The target is an HMA domain-containing protein from Bacteroidota.

Target sequence: MKTSKFKTNAKCGGCVARIGEKLDKMIPGQQWDIDLTTPERILTVTSDEPDDKIVAAVVDAGYKAEKL

Starting antibody Fv, with heavy (H:) and light (L:) chains each numbered sequentially: VH: EVQLVQSGAEVKKPGESLKISCKGSGYTSNRYWIGWVRQMPGKGLEWMGYIAMSNLITKYSEKFKVQVTISADKSISTAYLQWSSLKASDTAMYYCARMAAGSGEVNAYAVWGQGTLVTVSS VL: DIVMTQTPLSLSVTPGQPASISCRSSQSVVDVAGYTELHWYLQKPGQSPQLLIYEVSNRASGVPDRFSGSGSGTDFTLKISRVEAEDVGVYYCMQLLEVPHTFGQGTKVEIK

Predicted structure:
């Protein structure tokens, strides 16, 4: 398990829910969180998945993610 | 079933402190927000702020950010709204409402508490 | 802040007749992925608000199909095709795109 952080363009609770739907399917039972309190809207993911798959899930939800 | 149960009505005097609660049940995830909404007598709904239950980060409407504190205890699925010094103008009904952040959830404040009436009078 | 403006503020309706409520936002409530963060609530007399319509046009669970929502960008409408006595209350639009989340002023619907 590793923890990775990504800058996102998520802005709202709905954005988090849509991203979460894709992440929950890919990494069921694993941890993620999006911090909406900063301009970077940081997604934190603790999982066994490589970073590019996490980015792809965010993109599939209609948003952007950039590894920090 | 998903429920929010708020603490009971309060009658207070100006200058007193108060902490009201909103306890949730029936969920399997901590990925949700609890928003607080004020309704002054005879008036509309005003969003005050929220707390993200996953990480306890808060956001406030500018109008309320120095007047109240929003907090939570994740271990008992409870959010709080707190005043350090009540004013008569704080007399209102206060609702909590849940917005989900997980798969299969409705993307809106879909679950509401029953409200807590706060009366502040000298 | 995104200001939500409802019209009319009060509506008196003969039972069985249609009703229409407008909500306008001061700026777009559409997110970067194209989702529209515009929702409708009903507060019946003496009750907590309840979600009626989410994301413009989706009825919440248990909401009758006489309720419908439409609109885009900044201009939204809630319609009741045939008003019933149980539809009495105050209707609010709400945007969830930006903090602070904001409600419209409310539209009181009554039976005449």
């Amino acid at each position: 398990m590793k923890t990775s952080k990504f800058k996102t363009n998520a802005k709202c609770g709905g954005c988090v829910a849509r991203i979460g739907e894709k992440l929950d399917k890919m990494i069921p039972g694993q941890q993620w969180d999006i911090d909406l309190t900063t301009p970077e809207r940081i997604l934190t993911v603790t999982s066994d998945e490589p970073d590019d798959k996490i980015v792809a899930a965010v993109v599939d939800a209609g948003y952007k993610a950039e590894k920090l | 079933e998903v429920q929010l149960v708020q603490s009971g009505a309060e009658v207070k005097k100006p200058g007193e402190s108060l902490k009201i609660s909103c306890k949730g049940s029936g969920y399997t995830s901590n990925r949700y927000w609890i928003g607080w909404v004020r309704q002054m007598p005879g008036k509309g709904l005003e969003w005050m702020g929220y707390i993200a239950m996953s990480n306890l980060i808060t956001k406030y409407s500018e109008k309320f950010k120095v007047q109240v504190t929003i907090s939570a205890d994740k271990s008992i699925s409870t959010a709080y709204l707190q005043w350090s010094s009540l004013k008569a103008s704080d007399t209102a009904m206060y609702y909590c409402a849940r917005m989900a952040a997980g798969s299969g959830e409705v993307n809106a404040y879909a679950v509401w508490g029953q409200g807590t009436l706060v009366t502040v009078s000298s | 802040d995104i200001v939500m403006t409802q019209t009319p503020l009060s509506l008196s309706v003969t039972p069985g007749q249609p009703a229409s409520i407008s909500c306008r936002s001061s700026q777009s409530v559409v997110d970067v992925a194209g989702y529209t963060e515009l929702h409708w609530y009903l507060q019946k007399p003496g009750q907590s608000p309840q979600l009626l319509i989410y994301e413009v046009s989706n009825r919440a669970s248990g909401v009758p199909d006489r309720f419908s929502g439409s609109g885009s960008g900044t201009d939204f409408t809630l319609k009741i095709s045939r008003v019933e006595a149980e539809d009495v209350g105050v209707y609010y639009c709400m945007q969830l795109l930006e903090v602070p989340h904001t409600f419209g002023q409310g539209t009181k619907v009554e039976i005449k």

Every structure and every effect described here comes from a computed prediction, not from a measurement.

## Variant 1: L:L96F

Set L:L96F against the starting design, our first reference, and the advantage in predicted binding goes to the reference. L:Leu96, in CDR-L3, only grazes target Cys12. With phenylalanine there, the binder cannot be placed reliably on the target, so we have no new contacts to inspect. The ring may be too bulky for this position, but the original contact is too light to explain the loss on its own.

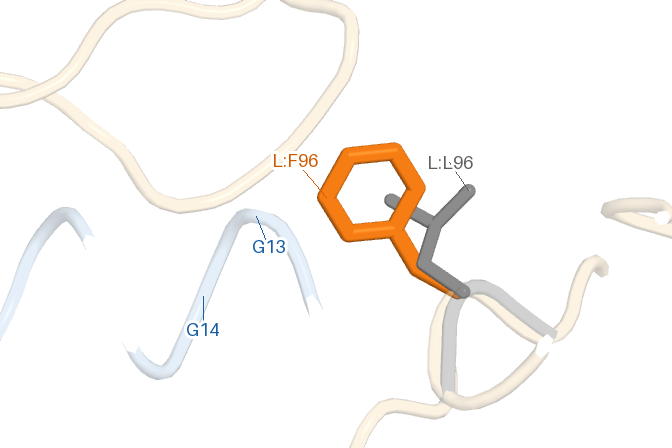
L:L96F near target Gly13 and Gly14, with the old side chain in gray, the new one in orange and target residues in blue. In every panel, a dashed line is a polar contact in that particular model; the discussion ignores those that don't recur across predictions.

## Variant 2: H:Y50N

Carrying H:Y50N, the binder is predicted to bind worse than the reference. H:Tyr50, in CDR-H2, lies just within reach of target Leu36, and the asparagine variant has no dependable bound structure. Since the tyrosine contributes so little direct contact, one possible reading is that its ring supports neighbouring binder residues in a way a small amide cannot.

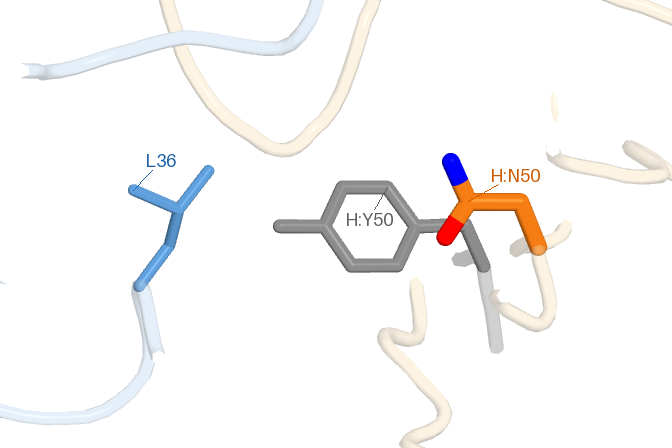
H:Y50N beside target Leu36.

## Variant 3: L:E37L

L:E37L yields what is expected to be a looser binder. In the reference, L:Glu37 of CDR-L1 rests against target Cys12 and forms a salt bridge with target Arg18. Leucine is similar in size but has no charge or polar group to offer the arginine, and the variant's position on the target is uncertain. Loss of the charge pair is the likely cause.

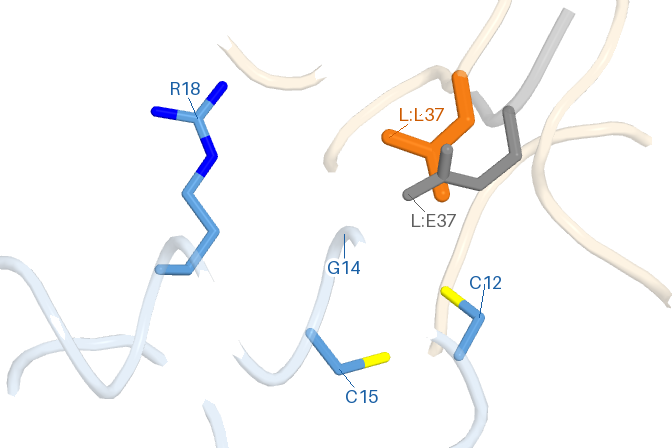
L:E37L with target Cys12, Gly14, Cys15 and Arg18.

## Variant 4: L:V32P

The computed binding outcome for L:V32P is a large gain over the reference. L:Val32, in CDR-L1, contacts target Tyr63 alone. Proline keeps that contact and also fits against target Asn9 and Lys11, so a single residue now spans two loop segments of the target.

Proline's ring also restricts its own backbone. The gain plausibly combines broader packing with a CDR loop held in a suitable shape, although this comparison cannot separate the two. The replacement is carried forward, and this variant becomes the reference.

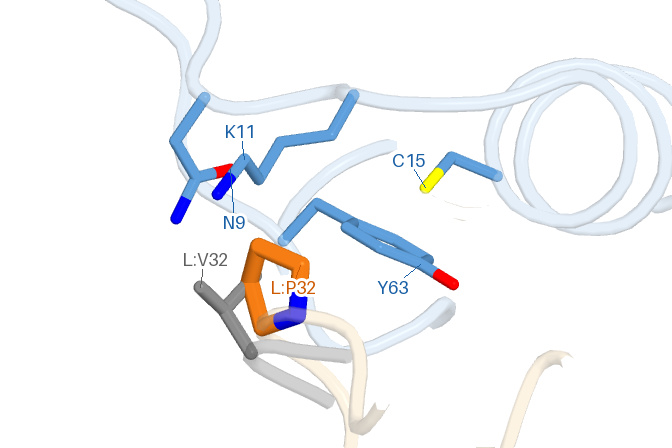
L:V32P with target Asn9, Lys11, Cys15 and Tyr63.

## Variant 5: H:S103F

With H:S103F in place, the binder underperforms the reference in predicted binding. H:Ser103, in CDR-H3, brushes target Glu21 and Asp24, whereas phenylalanine finds no consistent partner on the target. A small hydroxyl group probably suits this acidic edge better than a large nonpolar ring. Notice that a bigger side chain need not make more contact.

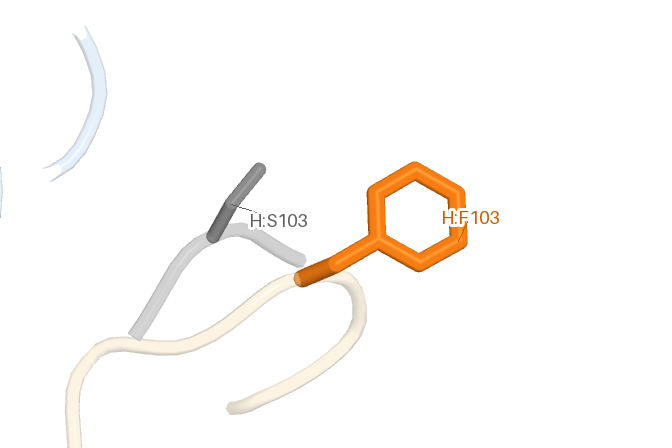
H:S103F, with the old binder laid onto the new pose and no target residue near enough to draw.

## Variant 6: H:R31E

Between H:R31E and the reference, modelled binding favors the reference by a wide margin. H:Arg31, in CDR-H1, forms a salt bridge with target Asp24 and lies against target Trp32. The glutamate variant gives no trustworthy complex. We can infer that reversing the charge exchanges attraction to the aspartate for repulsion, and the shorter side chain may also give up the tryptophan contact.

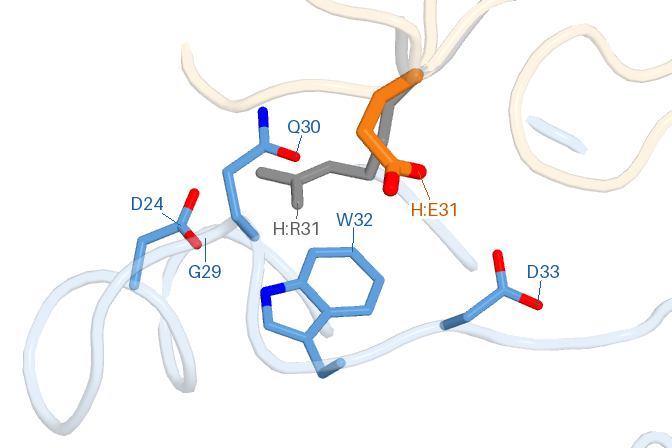
H:R31E laid onto the earlier design's pose, with target Asp24, Gly29, Gln30, Trp32 and Asp33.

## Variant 7: L:A33D

The binder carrying L:A33D is expected to bind far worse than the reference. The methyl group of L:Ala33, in CDR-L1, sits against target Gly62 and Tyr63. With aspartate, no clear binding arrangement emerges. A close approach to a glycine and an aromatic ring probably leaves little room for a carboxylate, which would also pay a price for shedding its water.

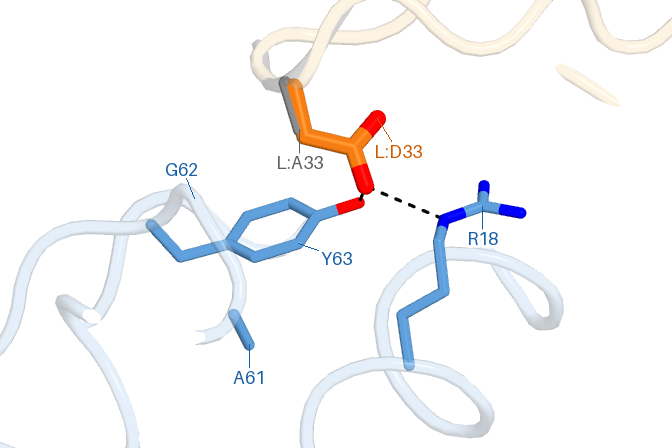
L:A33D with target Arg18, Ala61, Gly62 and Tyr63.

## Variant 8: L:E37Y

Applied to the reference, L:E37Y loosens predicted binding. Tyrosine preserves the glutamate's contact with target Cys12 and adds one with target Gly14, but the salt bridge to target Arg18 becomes a hydrogen bond. Elsewhere, L:Asp31 loses its own salt bridge to that arginine, and H:Ala101 loses contact with target Val16.

The added packing apparently does not repay the loss of two charge pairs. This agrees with the leucine result, since both replacements remove the negative charge.

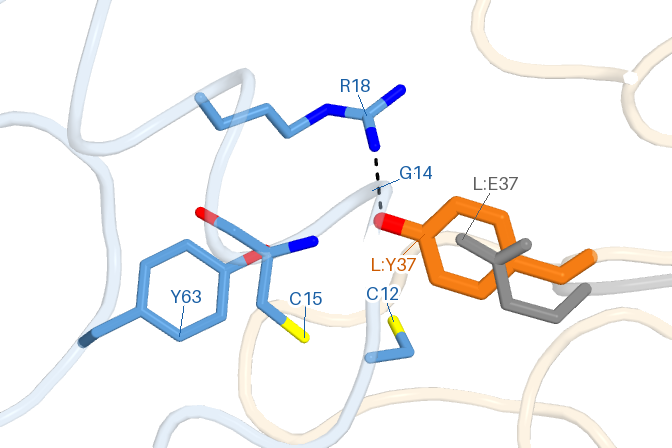
L:E37Y with target Cys12, Gly14, Cys15, Arg18 and Tyr63.

## Variant 9: H:R31S

For H:R31S, the predicted result is a large loss of binding relative to the reference. Serine is too short and lacks the charge to reproduce the contacts of H:Arg31 with target Asp24 and Trp32, and the variant's bound structure remains unresolved.

Compare this with glutamate at the same position. A neutral residue is also very costly, so repulsion cannot account for both results. The arginine's own reach and positive charge seem to matter.

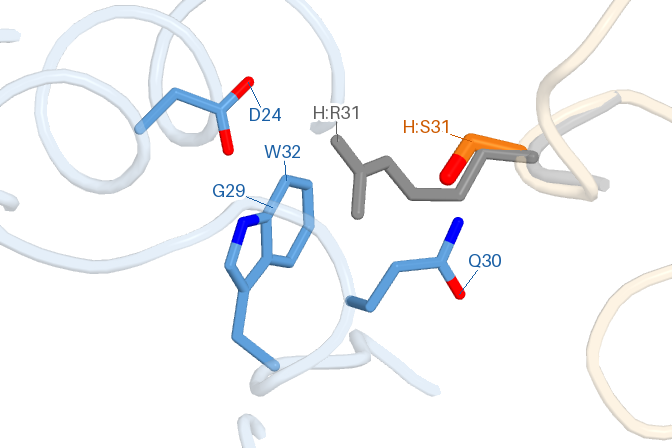
H:R31S laid onto the earlier design's pose, with target Asp24, Gly29, Gln30 and Trp32.

## Variant 10: H:Y50L

With H:Y50L, the binder falls short of the reference in computed binding. H:Tyr50 skims target Leu36 and Thr37, while leucine makes no lasting contact with the target. Both a polar and a nonpolar replacement have now fared worse. That suggests a role for the size or shape of tyrosine, although its faint target contacts do not establish one.

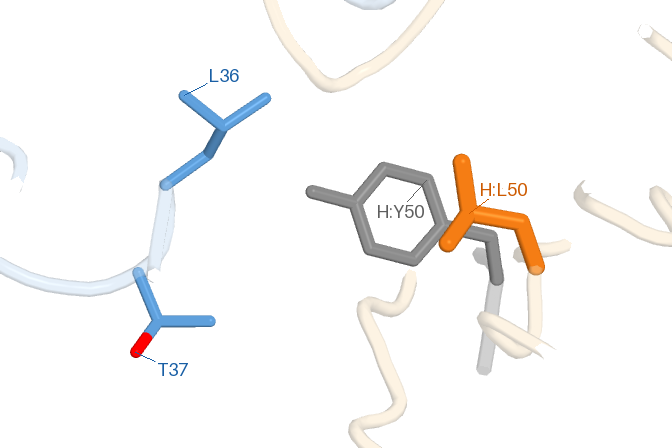
H:Y50L beside target Leu36 and Thr37.

## Variant 11: L:Y35D

Comparing L:Y35D with the reference, predicted binding favors the reference. L:Tyr35, in CDR-L1, lies against target Arg18. Aspartate maintains contact with the arginine and even adds a salt bridge, so the contacts alone do not explain the loss.

Consider the surroundings, however. From the starting design, target Arg18 already has L:Asp31, L:Glu37 and L:Glu55 as partners. A fourth carboxylate may cost more in repulsion and lost hydration than it returns.

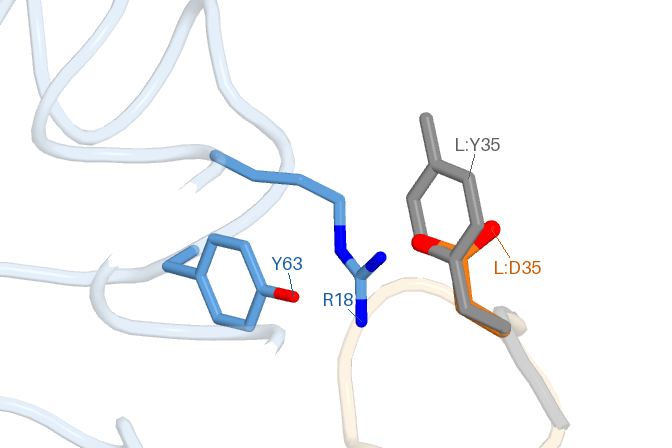
L:Y35D beside target Arg18 and Tyr63.

## Variant 12: H:A101L

Carrying H:A101L, the binder is predicted to bind better than the reference. H:Ala101, in CDR-H3, contacts target Val16, and leucine instead settles against target Gly13 on the same helix. Two other contacts disappear: H:Trp33 with target Val16, and H:Asn107 with target Gly14.

Glycine leaves the helix backbone exposed, and a longer nonpolar side chain may cover that surface well enough to outweigh these losses. The variant becomes the reference, which now carries both L:V32P and H:A101L.

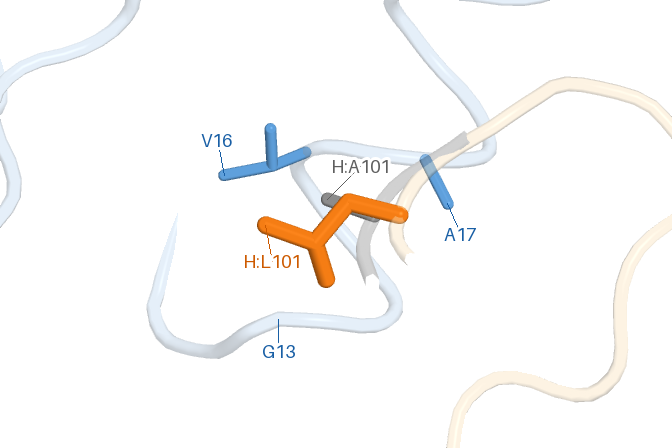
H:A101L with target Gly13, Val16 and Ala17.

## Variant 13: L:E37Y alongside H:Leu101

L:E37Y, applied to this updated reference, yields a looser binder in the prediction. As before, tyrosine touches target Cys12 and Gly14 and hydrogen bonds to target Arg18, while the salt bridges from L:Glu37 and L:Asp31 are lost. This time no CDR-H3 contact goes with them, which points more directly to the weakened charge network as the cause.

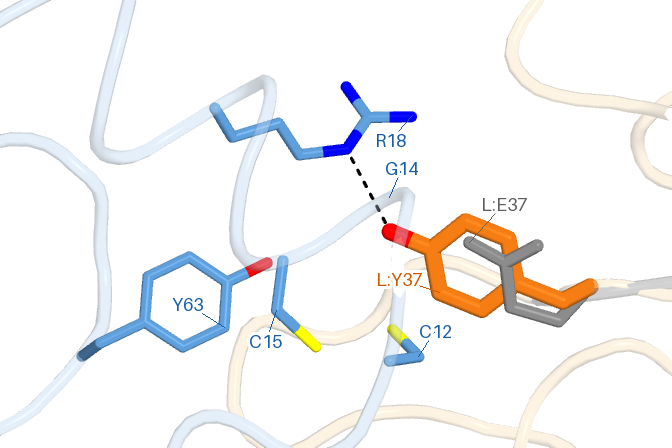
L:E37Y in the H:Leu101 design, with target Cys12, Gly14, Cys15, Arg18 and Tyr63.

## Variant 14: H:I57G

Relative to the reference, the modelled binding outcome for H:I57G is a gain. H:Ile57, in CDR-H2, presses against target Asp35 and Thr37, whereas glycine retains only a trace of the Thr37 contact. The benefits appear elsewhere. H:Ser54 hydrogen bonds to target Asp33, H:Leu101 reaches target Val16, and H:Asn107 regains target Gly14, although L:Leu97 loses contact with target Cys12.

Removing a branched side chain, or freeing the backbone, may let the heavy chain seat itself better. This is why we judge a replacement across the whole interface. H:I57G is carried forward into the reference.

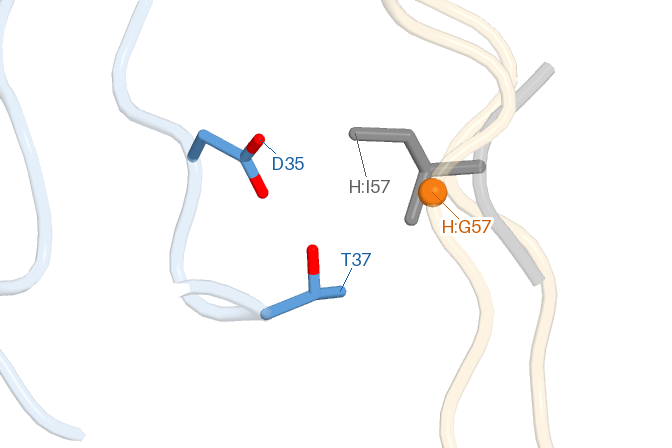
H:I57G beside target Asp35 and Thr37.

## Variant 15: L:E37Y alongside H:Gly57

With L:E37Y in place, the binder is expected to underperform the new reference. Tyrosine again keeps target Cys12, adds target Gly14 and trades the salt bridge with target Arg18 for a hydrogen bond. L:Asp31 loses both its bridge to that arginine and its contact with target Cys12. The same outcome in three backgrounds suggests that the preference for glutamate is local and does not depend on these heavy-chain changes.

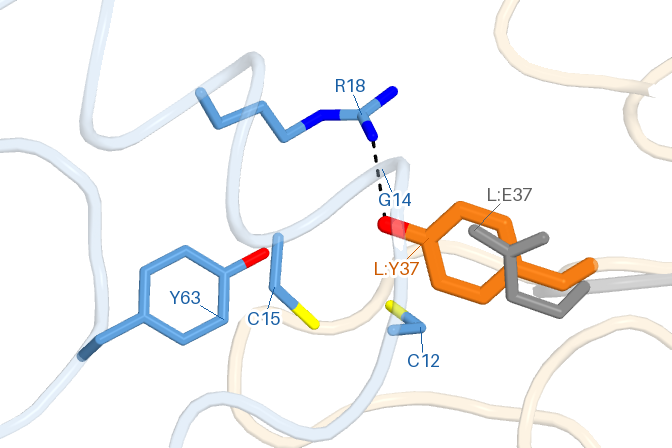
L:E37Y in the H:Gly57 design, with target Cys12, Gly14, Cys15, Arg18 and Tyr63.

## Variant 16: L:Y35L

L:Y35L versus the reference is a tie in predicted binding. Leucine keeps the tyrosine's contact with target Arg18 and adds target Gly14. Two hydrogen bonds also appear, one between the backbone of L:Ala33 and target Arg18, the other between L:Glu37 and the backbone of target Gly14. These additions bring no clear benefit, and the reference keeps its tyrosine.

Taken together with the aspartate variant, this suggests that the position suits a sizeable uncharged side chain, which need not be aromatic.

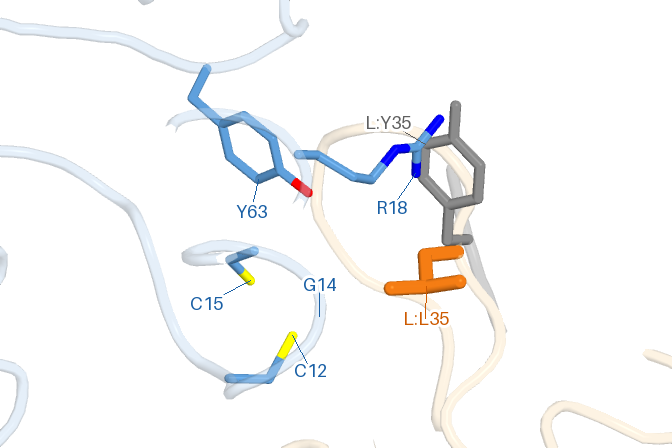
L:Y35L with target Cys12, Gly14, Cys15, Arg18 and Tyr63.

## The resulting design and what the target favors

The best design overall is variant 14, which combines L:V32P, H:A101L and H:I57G. It is predicted to bind far better than the starting design, and its interface is modelled with confidence.

Its sequence: VH: EVQLVQSGAEVKKPGESLKISCKGSGYTSNRYWIGWVRQMPGKGLEWMGYIAMSNLGTKYSEKFKVQVTISADKSISTAYLQWSSLKASDTAMYYCARMALGSGEVNAYAVWGQGTLVTVSS VL: DIVMTQTPLSLSVTPGQPASISCRSSQSVVDPAGYTELHWYLQKPGQSPQLLIYEVSNRASGVPDRFSGSGSGTDFTLKISRVEAEDVGVYYCMQLLEVPHTFGQGTKVEIK

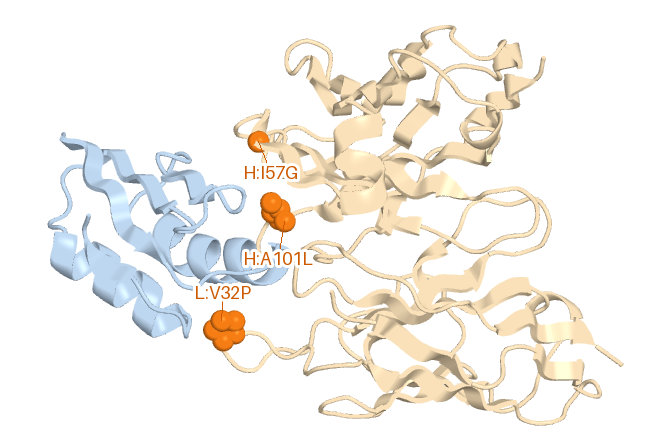
The whole final complex, with the target in pale blue, the binder in pale orange and the side chains that differ from the start as orange spheres.

On the light chain, the predictions favor an acidic group of L:Asp31, L:Glu37 and L:Glu55 around target Arg18, with an uncharged tyrosine or leucine at L:35 alongside. Compact residues suit the nearby target loops: proline at L:32 against Asn9, Lys11 and Tyr63, and alanine at L:33 against Gly62 and Tyr63. L:Leu97 and L:Glu98 meet target Lys11, although these two, like L:Asp31 and L:Glu55, are never varied.

On the heavy chain, the predictions strongly favor arginine at H:31. In the final complex it lies against target Gln30 and Trp32 and hydrogen bonds to the Trp32 backbone, so its value may extend beyond the earlier salt bridge with target Asp24. They also favor leucine at H:101 over target Gly13 and Val16, glycine at H:57, tyrosine at H:50 and a small polar serine at H:103. Among the unvaried residues, H:Trp33 covers target Cys12, Gly13 and Leu36, while H:Ser54 and H:Asn55 hydrogen bond to target Asp33.

The changes to avoid, according to these predictions, are removing the charge at H:31 or L:37, adding an acid at L:33 or L:35, shrinking H:Tyr50, and placing a bulky phenylalanine at L:96 or H:103.